The binder covers a mostly helical surface on its target, a DUF2508 family protein from Eubacteriales, where hydrophobic side chains lie among charged and polar ones.

The target sequence is MMEHTDANKHVLKLSEEKQHEHLLDEIKEVSRLLACNRQWFELESNQDMIEACIYEDRALQARYRHLLDVAKQQGIAVPPFETYF

The binder, a nanobody, starts as QVQLQESGGGLVQAGGSLRLSCAASGSISSIDEVTWYRQAPGKQREWVATMLNDGIILYASSVEGRFTLSRDNAKNTVYLQMNSLKPEDTAVYYCNLYRGSPEYWGQGTQVTVSS

Here is the predicted structure of the unmutated complex.
Amino acid sequence: MMEHTDANKHVLKLSEEKQHEHLLDEIKEVSRLLACNRQWFELESNQDMIEACIYEDRALQARYRHLLDVAKQQGIAVPPFETYF
Amino acid sequence: QVQLQESGGGLVQAGGSLRLSCAASGSISSIDEVTWYRQAPGKQREWVATMLNDGIILYASSVEGRFTLSRDNAKNTVYLQMNSLKPEDTAVYYCNLYRGSPEYWGQGTQVTVSS
Repeated sequence: MMEHTDANKHVLKLSEEKQHEHLLDEIKEVSRLLACNRQWFELESNQDMIEACIYEDRALQARYRHLLDVAKQQGIAVPPFETYF
Repeated sequence: QVQLQESGGGLVQAGGSLRLSCAASGSISSIDEVTWYRQAPGKQREWVATMLNDGIILYASSVEGRFTLSRDNAKNTVYLQMNSLKPEDTAVYYCNLYRGSPEYWGQGTQVTVSS
């Protein structure tokens, strides 16, 4: 992020393969965050923290759906374990 | 668009059972999350149970073992089966549906459990 320069904008057209790898990595990370948050939700007993878990779950679902839409537009196959939604 | 209609509330003696329904206009899909809340007079709204879109169901400790959440996709309806009811369960029960934004709320159904 902070490593990027204007020269990187000119030169770095990531290969189609590297762009696909980055997208799949992001999908995996959001799936992991969803699973982690649902585990915390299951353990939580404080009403305000339960509300936080519910809204975090919804935010992560929105990110996940967006990433899946991007993958579909690019013709990228997403492994079944990452298509819970 | 989704509209929710709750029903099934009423007056019941302690130890009795009720089944609440939350009927949705439109389809409930695999991305739908359904949450039941309840609110007794003079108290804050309390979480009761949630069905996540992958089928996992979570219950508040105060109702676990007594309440069962279920779904009938053919009827676009979610049910909250409430057994072994206690006076402490007396509240207005609200159904909340999340379908990827916005969330939808029902108007509530009154449950009154007499001692």

Residues are numbered sequentially along each chain, not by an antibody scheme. All structures, and the effect of every swap, come from computer predictions rather than measurements. Each variant is built on and compared with the working design, the best so far.

## Hydrophobic swaps in CDR1 and CDR2

What do I31V, E33L and L52M do? Binder Ile31 grazes target Gln61 and Arg65, Glu33 forms salt bridges with target Arg38 and Arg58, and Leu52 rests against that same Arg38.

Predicted affinity is far lower, with no reliable pose to inspect. Leucine cannot replace Glu33's polar bonds, which may be the main cost.

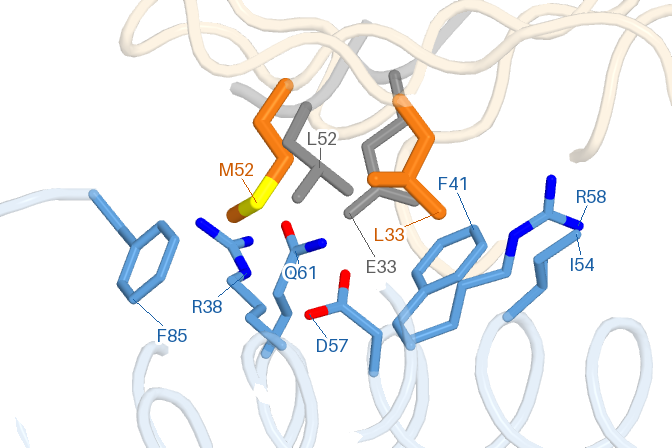
E33L and L52M on the earlier pose, with old side chains gray, new ones orange and target residues, including Arg38 and Arg58, blue. Each close-up shows one of several predicted models, with close polar atoms joined by dashes; the discussion ignores those that don't recur across predictions.

## Glutamates and a tyrosine

How do E33T, L52V, Y98K and E103N fare? Binder Leu52 touches target Arg38. Both glutamates pair with target Arg58, while binder Tyr98 lies against it and hydrogen-bonds to its backbone.

They are expected to hurt badly, leaving the pose uncertain. Removing two acids and adding a lysine probably makes a poor home for that arginine.

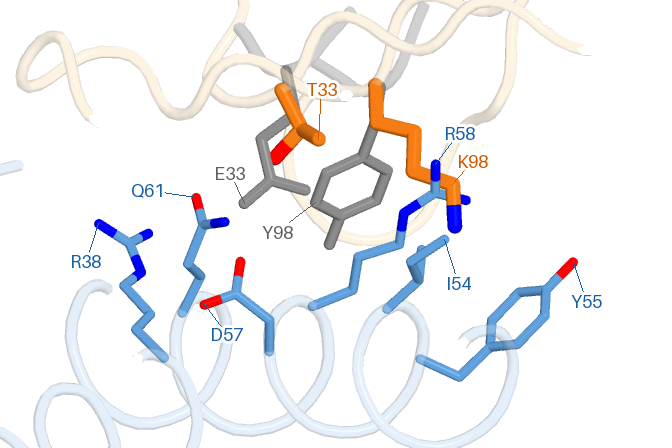
Y98K and E33T on the earlier pose, near target Asp57 and Arg58.

## Reshaping CDR2

What about I31N, L52M, N53P and L58Q? Binder Ile31 makes only glancing contact, Leu52 and Asn53 meet target Arg38, Asn53 also bonds to target Gln61, and Leu58 leans on target Phe41 and Glu42.

The predicted effect is positive, and this becomes the working design. Binder Met52 reaches target Phe41, Ile54 and Asp57, Pro53 sits against target Arg38, and Asn31 has no steady partner. Binder Gln58 hydrogen-bonds to the backbone of target Phe41 and Glu44 while touching Phe41 and Ile50. Wider packing and backbone bonds plausibly outweigh the polar contacts lost, though no swap can be credited alone.

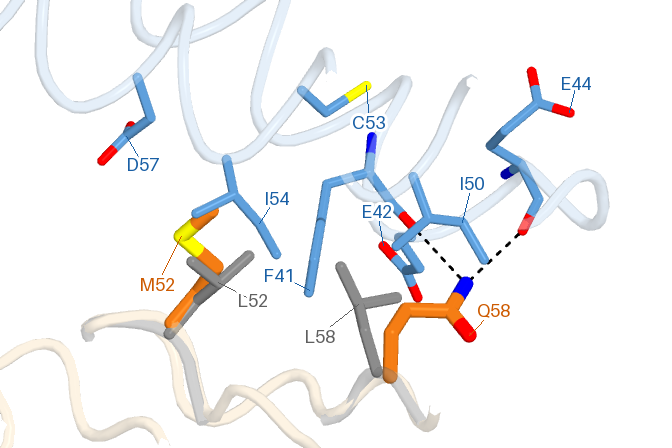
L58Q and L52M near target Phe41, Glu44 and Ile54, with the old binder laid onto the new pose.

## Tyrosines at 33 and 101

Is there room for E33Y and S101Y? Binder Glu33 pairs with target Arg58 but sits near the like-charged Asp57, and Ser101 brushes target Arg65.

The pair is predicted to destabilize the complex severely, and no dependable pose emerges. A ring at 33 sacrifices the salt bridge and may crowd the site.

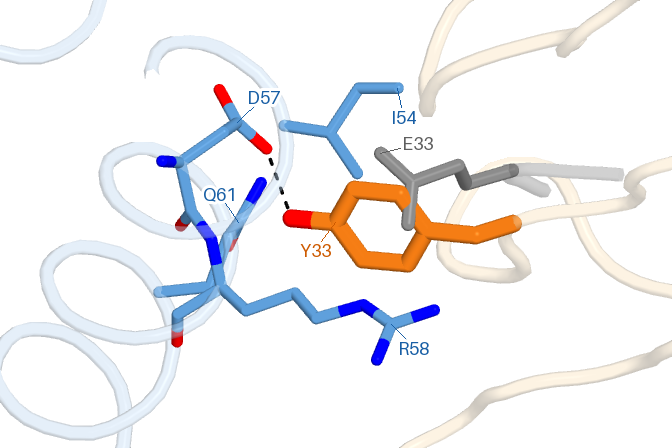
E33Y beside target Ile54, Asp57 and Arg58.

## Less polar neighbors for an arginine

What follows from T50I, N96L, Y98I and E103Y? Binder Thr50 touches target Phe41 and Ile54, while Asn96, Tyr98 and Glu103 all make polar bonds to target Arg58.

Predicted affinity falls steeply, and the binder cannot be placed with confidence. Arg58 likely suffers from losing so many partners together.

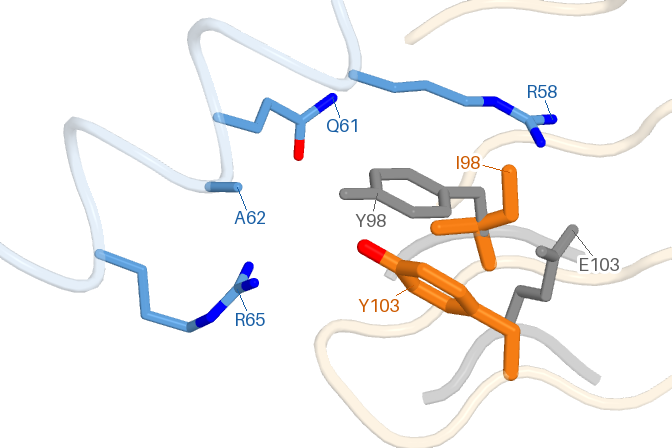
E103Y and Y98I on the earlier pose, near target Arg58 and Gln61.

## Moving a glutamine

Do Q58M and Y98Q suit this surface? Binder Gln58 bonds to the backbone of target Phe41 and Glu44, and Tyr98 lies along target Arg58 and Gln61.

They are predicted to be very harmful, with no trustworthy pose. Methionine lacks the amide for those backbone bonds and glutamine lacks the ring, so either could be responsible.

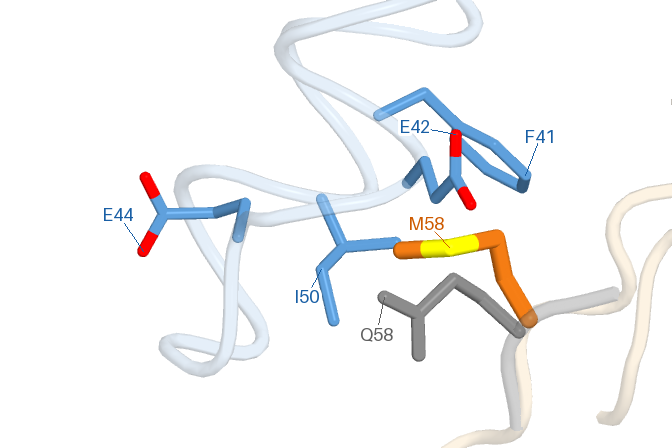
Q58M on the earlier pose, near target Phe41 and Glu44.

## Threonine and glutamine

What happens with I56T and N96Q? Binder Ile56 touches target Phe41 and Glu42, and Asn96 hydrogen-bonds to target Arg58.

The swaps are predicted to be harmless but bring no real gain, so neither is kept. Both new residues preserve the old contacts, which probably explains the tie.

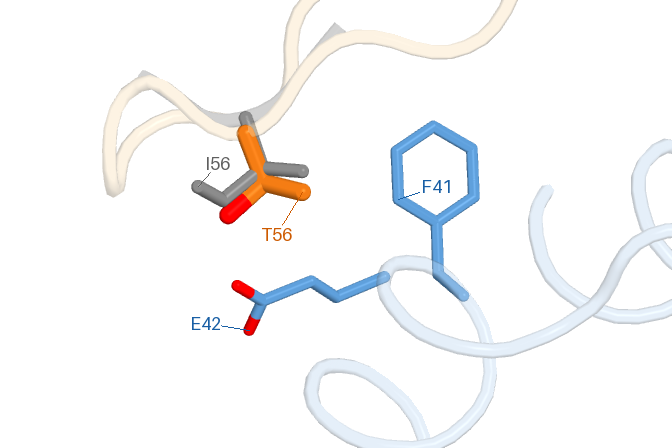
I56T beside target Phe41 and Glu42.

## Swaps in every loop

How does the complex take T35F, Q58H, Y98L and S101A? Binder Thr35 and Tyr98 bond to target Arg58, Gln58 holds the backbone of target Phe41 and Glu44, and Ser101 skims target Arg65.

The predicted effect is strongly negative, and the pose is unresolved. Phenylalanine and leucine side chains cannot hydrogen-bond, and histidine may not match glutamine's reach.

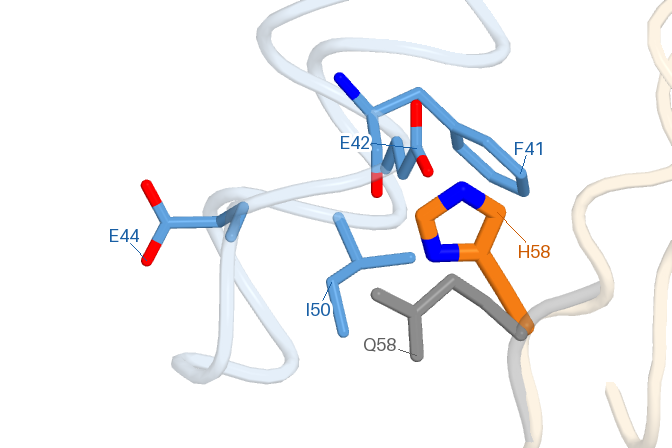
Q58H on the earlier pose, near target Phe41 and Glu44.

## Changing the charges

What comes of E33Q and I56R? Binder Glu33 lies by target Asp57 and Arg58, one repelling and one attracting it, while Ile56 contacts target Phe41 and Glu42.

Predicted affinity is higher, and both swaps join the working design. Binder Gln33 hydrogen-bonds to target Asp57, Arg58 and the backbone of Ile54. Binder Arg56 stretches across target Arg38, Gln39 and Phe41 and forms a salt bridge with Glu42. An amide both donates and accepts hydrogen bonds, so it likely suits mixed charges better than an acid, though the arginine may share the credit.

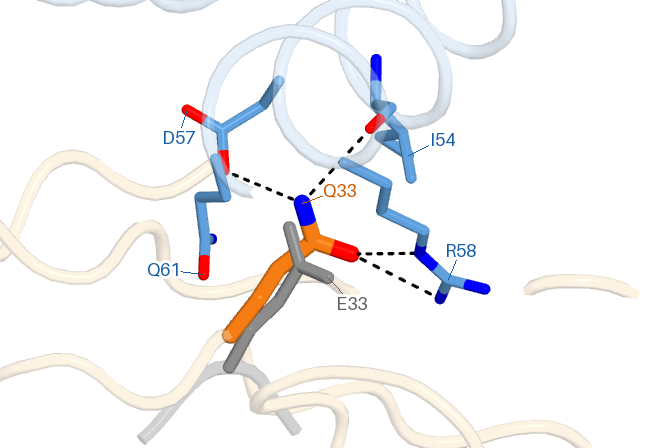
E33Q among target Ile54, Asp57 and Arg58.

## Relocating acids

Where do S29E, D54N and E103V lead? Binder Ser29 has no steady partner, Asp54 rests on target Arg38, and Glu103 is listed earlier as pairing with target Arg58, a bridge it still makes.

They are expected to hurt greatly, and no clear pose forms. Removing acids beside two target arginines may cost electrostatic attraction.

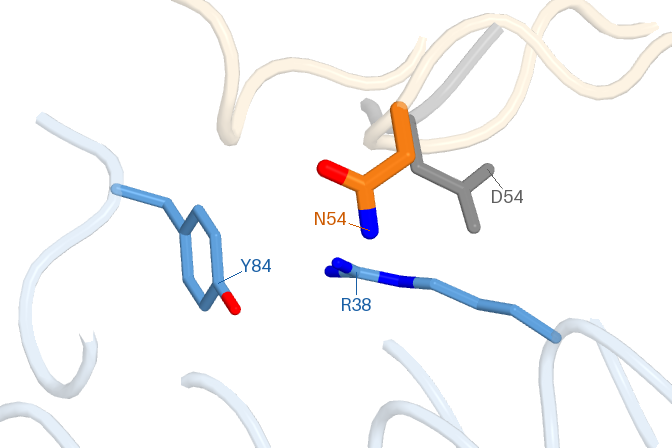
D54N on the earlier pose, near target Arg38 and Tyr84.

## Revisiting earlier residues

What if N31I, Q33E and Q58L restore the starting residues, alongside I57L? Binder Asn31 and Ile57 hardly touch the target, whereas Gln33 bonds to target Asp57 and Arg58, and Gln58 to the backbone around target Phe41.

Predicted affinity is much lower, without a credible pose. Losing both glutamines' hydrogen bonds is the likeliest cause.

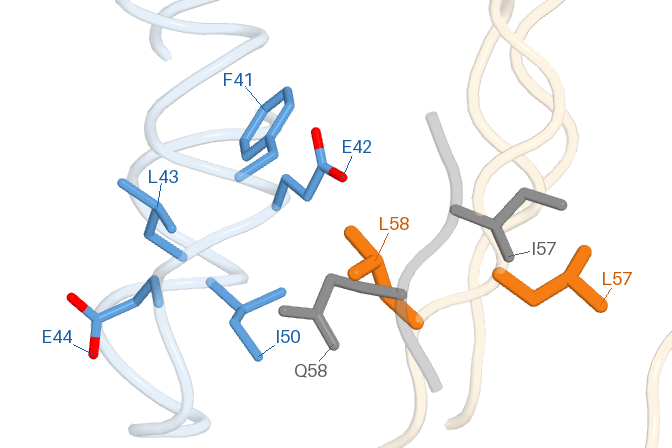
Q58L and I57L near target Phe41, Glu42 and Glu44.

## Proline and glycine

What changes with T35V, P53K, R99L and G100N? Binder Pro53 sits on target Arg38, while Thr35, Arg99 and Gly100 lightly touch the stretch from target Arg58 to Arg65.

The set is predicted to destabilize the complex greatly. The binder shifts: its Lys53 meets target Glu42, its Leu99 meets target Arg38, and its Gln33 trades its former bonds for one to target Glu42. Replacing proline and glycine may alter the loop shapes.

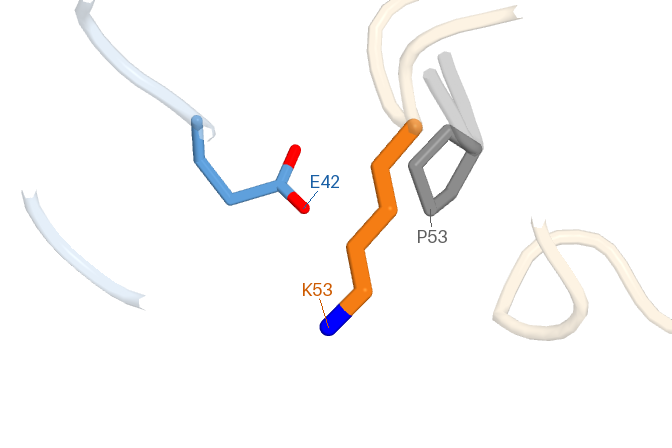
P53K near target Glu42, with the old binder laid onto the new pose.

## At the margins

Do D32N, N96L and S101G matter? Binder Asp32 and Ser101 have no steady target contact, and Asn96 now only grazes target Arg58.

The trio is predicted to be helpful and enters the working design. The new residues touch little, so their own contacts do not explain the gain. Binder Thr35 and Tyr37 now hydrogen-bond to target Arg58, and binder Trp47 regains target Glu51, suggesting an indirect improvement in fit.

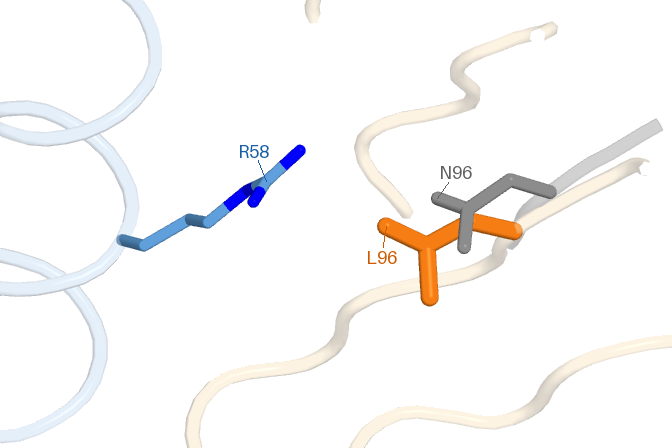
N96L beside target Arg58.

## Rings in CDR3

Can the interface use I57L, L96W and G100Y? Binder Ile57 and Leu96 skim target Phe41 and Arg58 respectively, and the backbone of Gly100 bonds to target Gln61.

The predicted effect is heavily negative. Binder Tyr100 packs against and bonds to target Arg65 instead, Trp96 finds no steady partner, and Leu57 stays marginal. The rings may distort CDR3, but the contacts give no clear explanation.

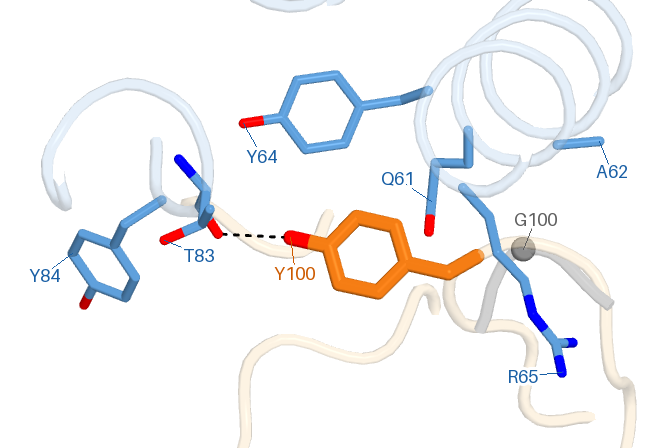
G100Y near target Gln61 and Arg65.

## Leucine and tryptophan

How about Q58L and Y98W? Binder Gln58 bonds to the backbone of target Phe41, Glu42 and Glu44, and Tyr98 to that of target Arg58.

Predicted affinity drops sharply, and the pose is in doubt. Leucine forfeits the amide's bonds, while tryptophan, although aromatic, lacks tyrosine's hydroxyl.

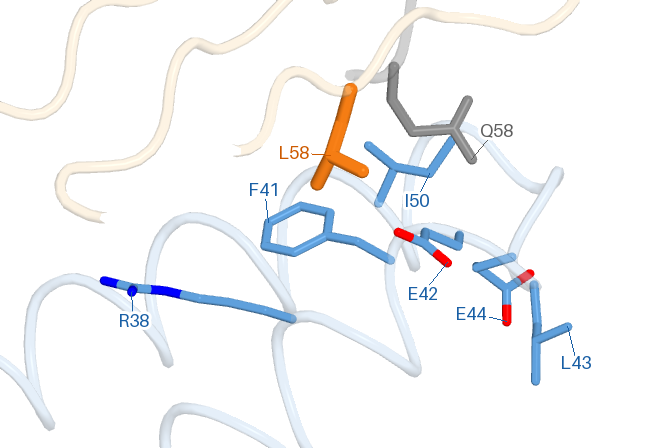
Q58L near target Phe41, Glu42 and Glu44.

## Moving a tyrosine

What results from N31M, T35N, Y98S and G101Y? Binder Asn31 now touches target Phe85, Thr35 and Tyr98 bond to target Arg58, and Gly101 brushes target Arg65.

They are predicted to be highly harmful. The pose shifts, binder Ser98 just reaches target Cys36, and the other new residues lack steady contacts. Serine keeps a hydroxyl but is probably too short to stand in for tyrosine.

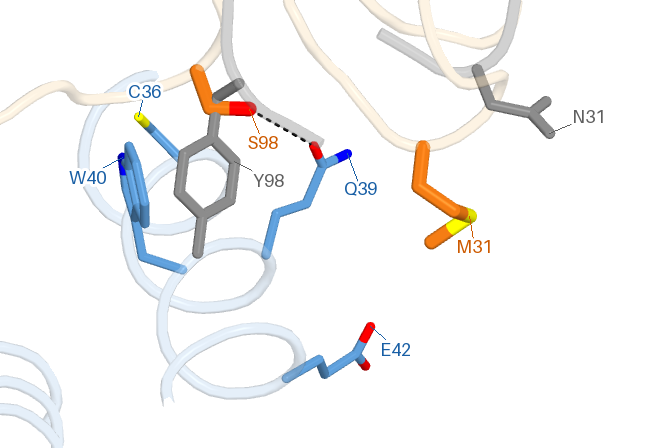
Y98S and N31M with target Cys36, Gln39 and Trp40, the old binder laid onto the new pose.

## Arginines in CDR3

How do P53V, Y98R, G100R and G101M perform? Binder Pro53 contacts target Arg38, while Tyr98 and the two glycines line target Arg58, Gln61 and Arg65.

They are expected to hurt severely, yielding no convincing pose. The added positive charges probably repel the target's arginines.

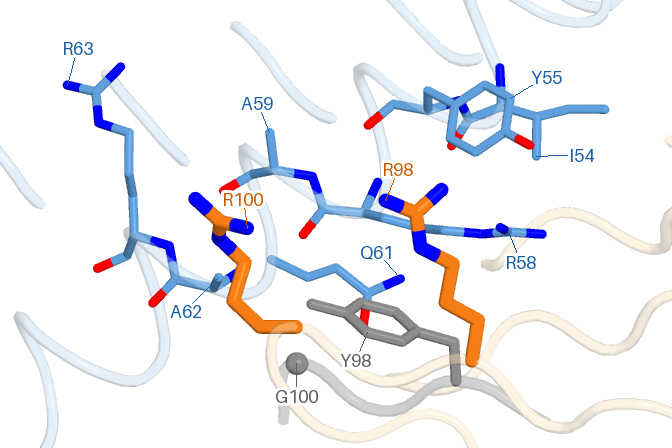
Y98R and G100R on the earlier pose, near target Arg58 and Gln61.

## Shifting toward negative charge

What is the effect of Q33E, R56T and R99Y? Binder Gln33 bonds to target Ile54, Asp57 and Arg58, Arg56 pairs with target Glu42, and Arg99 grazes target Gln61 and Arg65.

Predicted affinity is far lower. Binder Glu33 regains the salt bridge to target Arg58 but again faces Asp57, Thr56 retains only target Phe41 and Glu42, without a salt bridge, and Tyr99 stays peripheral. This supports the joint value of Gln33 and Arg56 without separating them.

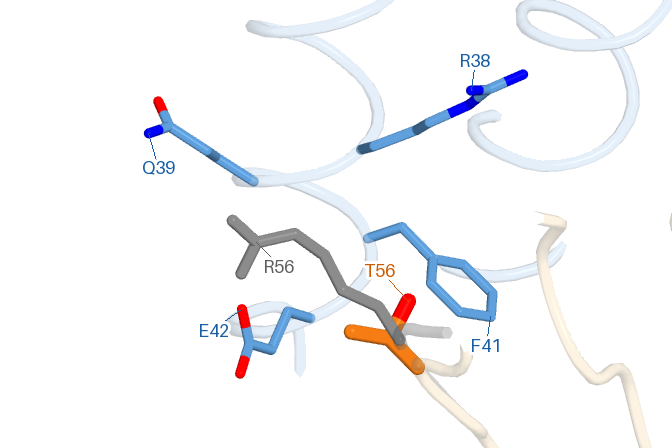
R56T near target Arg38, Phe41 and Glu42.

## Serine and glutamine

What do D54S and Y98Q bring? Binder Asp54 lies against target Arg38, and Tyr98 against target Arg58 and Gln61.

The predicted effect is strongly negative, with no reliable placement. Losing the ring is a plausible cause, though the lost acid may contribute.

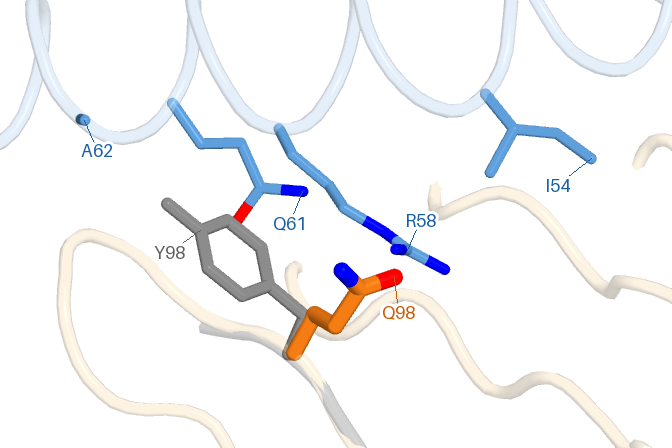
Y98Q on the earlier pose, near target Arg58 and Gln61.

## What the target wants

The best design overall combines I31N, D32N, E33Q, L52M, N53P, I56R, L58Q, N96L and S101G. Its predicted affinity is far higher than the start's, and its interface is modelled with confidence.

Its sequence is QVQLQESGGGLVQAGGSLRLSCAASGSISSNNQVTWYRQAPGKQREWVATMMPDGRIQYASSVEGRFTLSRDNAKNTVYLQMNSLKPEDTAVYYCLLYRGGPEYWGQGTQVTVSS

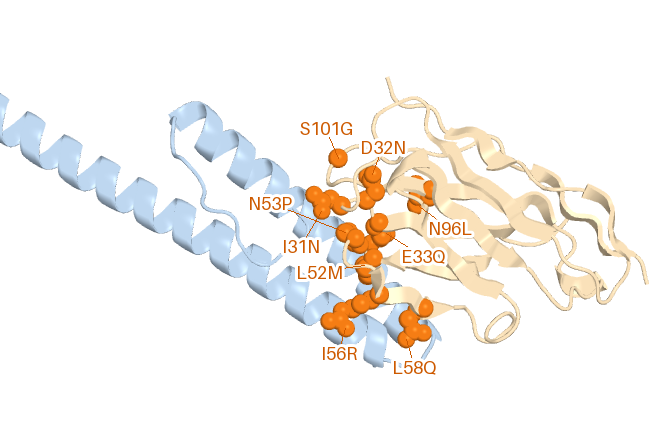
The final complex, with the target pale blue, the binder pale orange and side chains changed from the start as orange spheres.

The predictions favor covering target Phe41, Ile50 and Ile54 with the binder's Trp47, Thr50 and flexible Met52. Beside that patch, they favor an amide at binder 58 to bond the target backbone, a long positive side chain at binder 56 for target Glu42, and binder Pro53 and Asp54 against target Arg38.

Around target Arg58, they favor hydrogen-bonding partners: a neutral amide at binder 33, which also suits target Asp57, and hydroxyls at binder 35, 37 and 98. Every variant that replaces binder Tyr98 or Gln58 has much lower predicted affinity, although neither is ever swapped alone.

With the same caution about grouped swaps, the predictions argue against rings at binder 33 or 96, bulky replacements for the glycines at binder 100 and 101, extra positive charge facing target Arg58, and hydrophobic swaps that remove well-placed hydrogen bonds.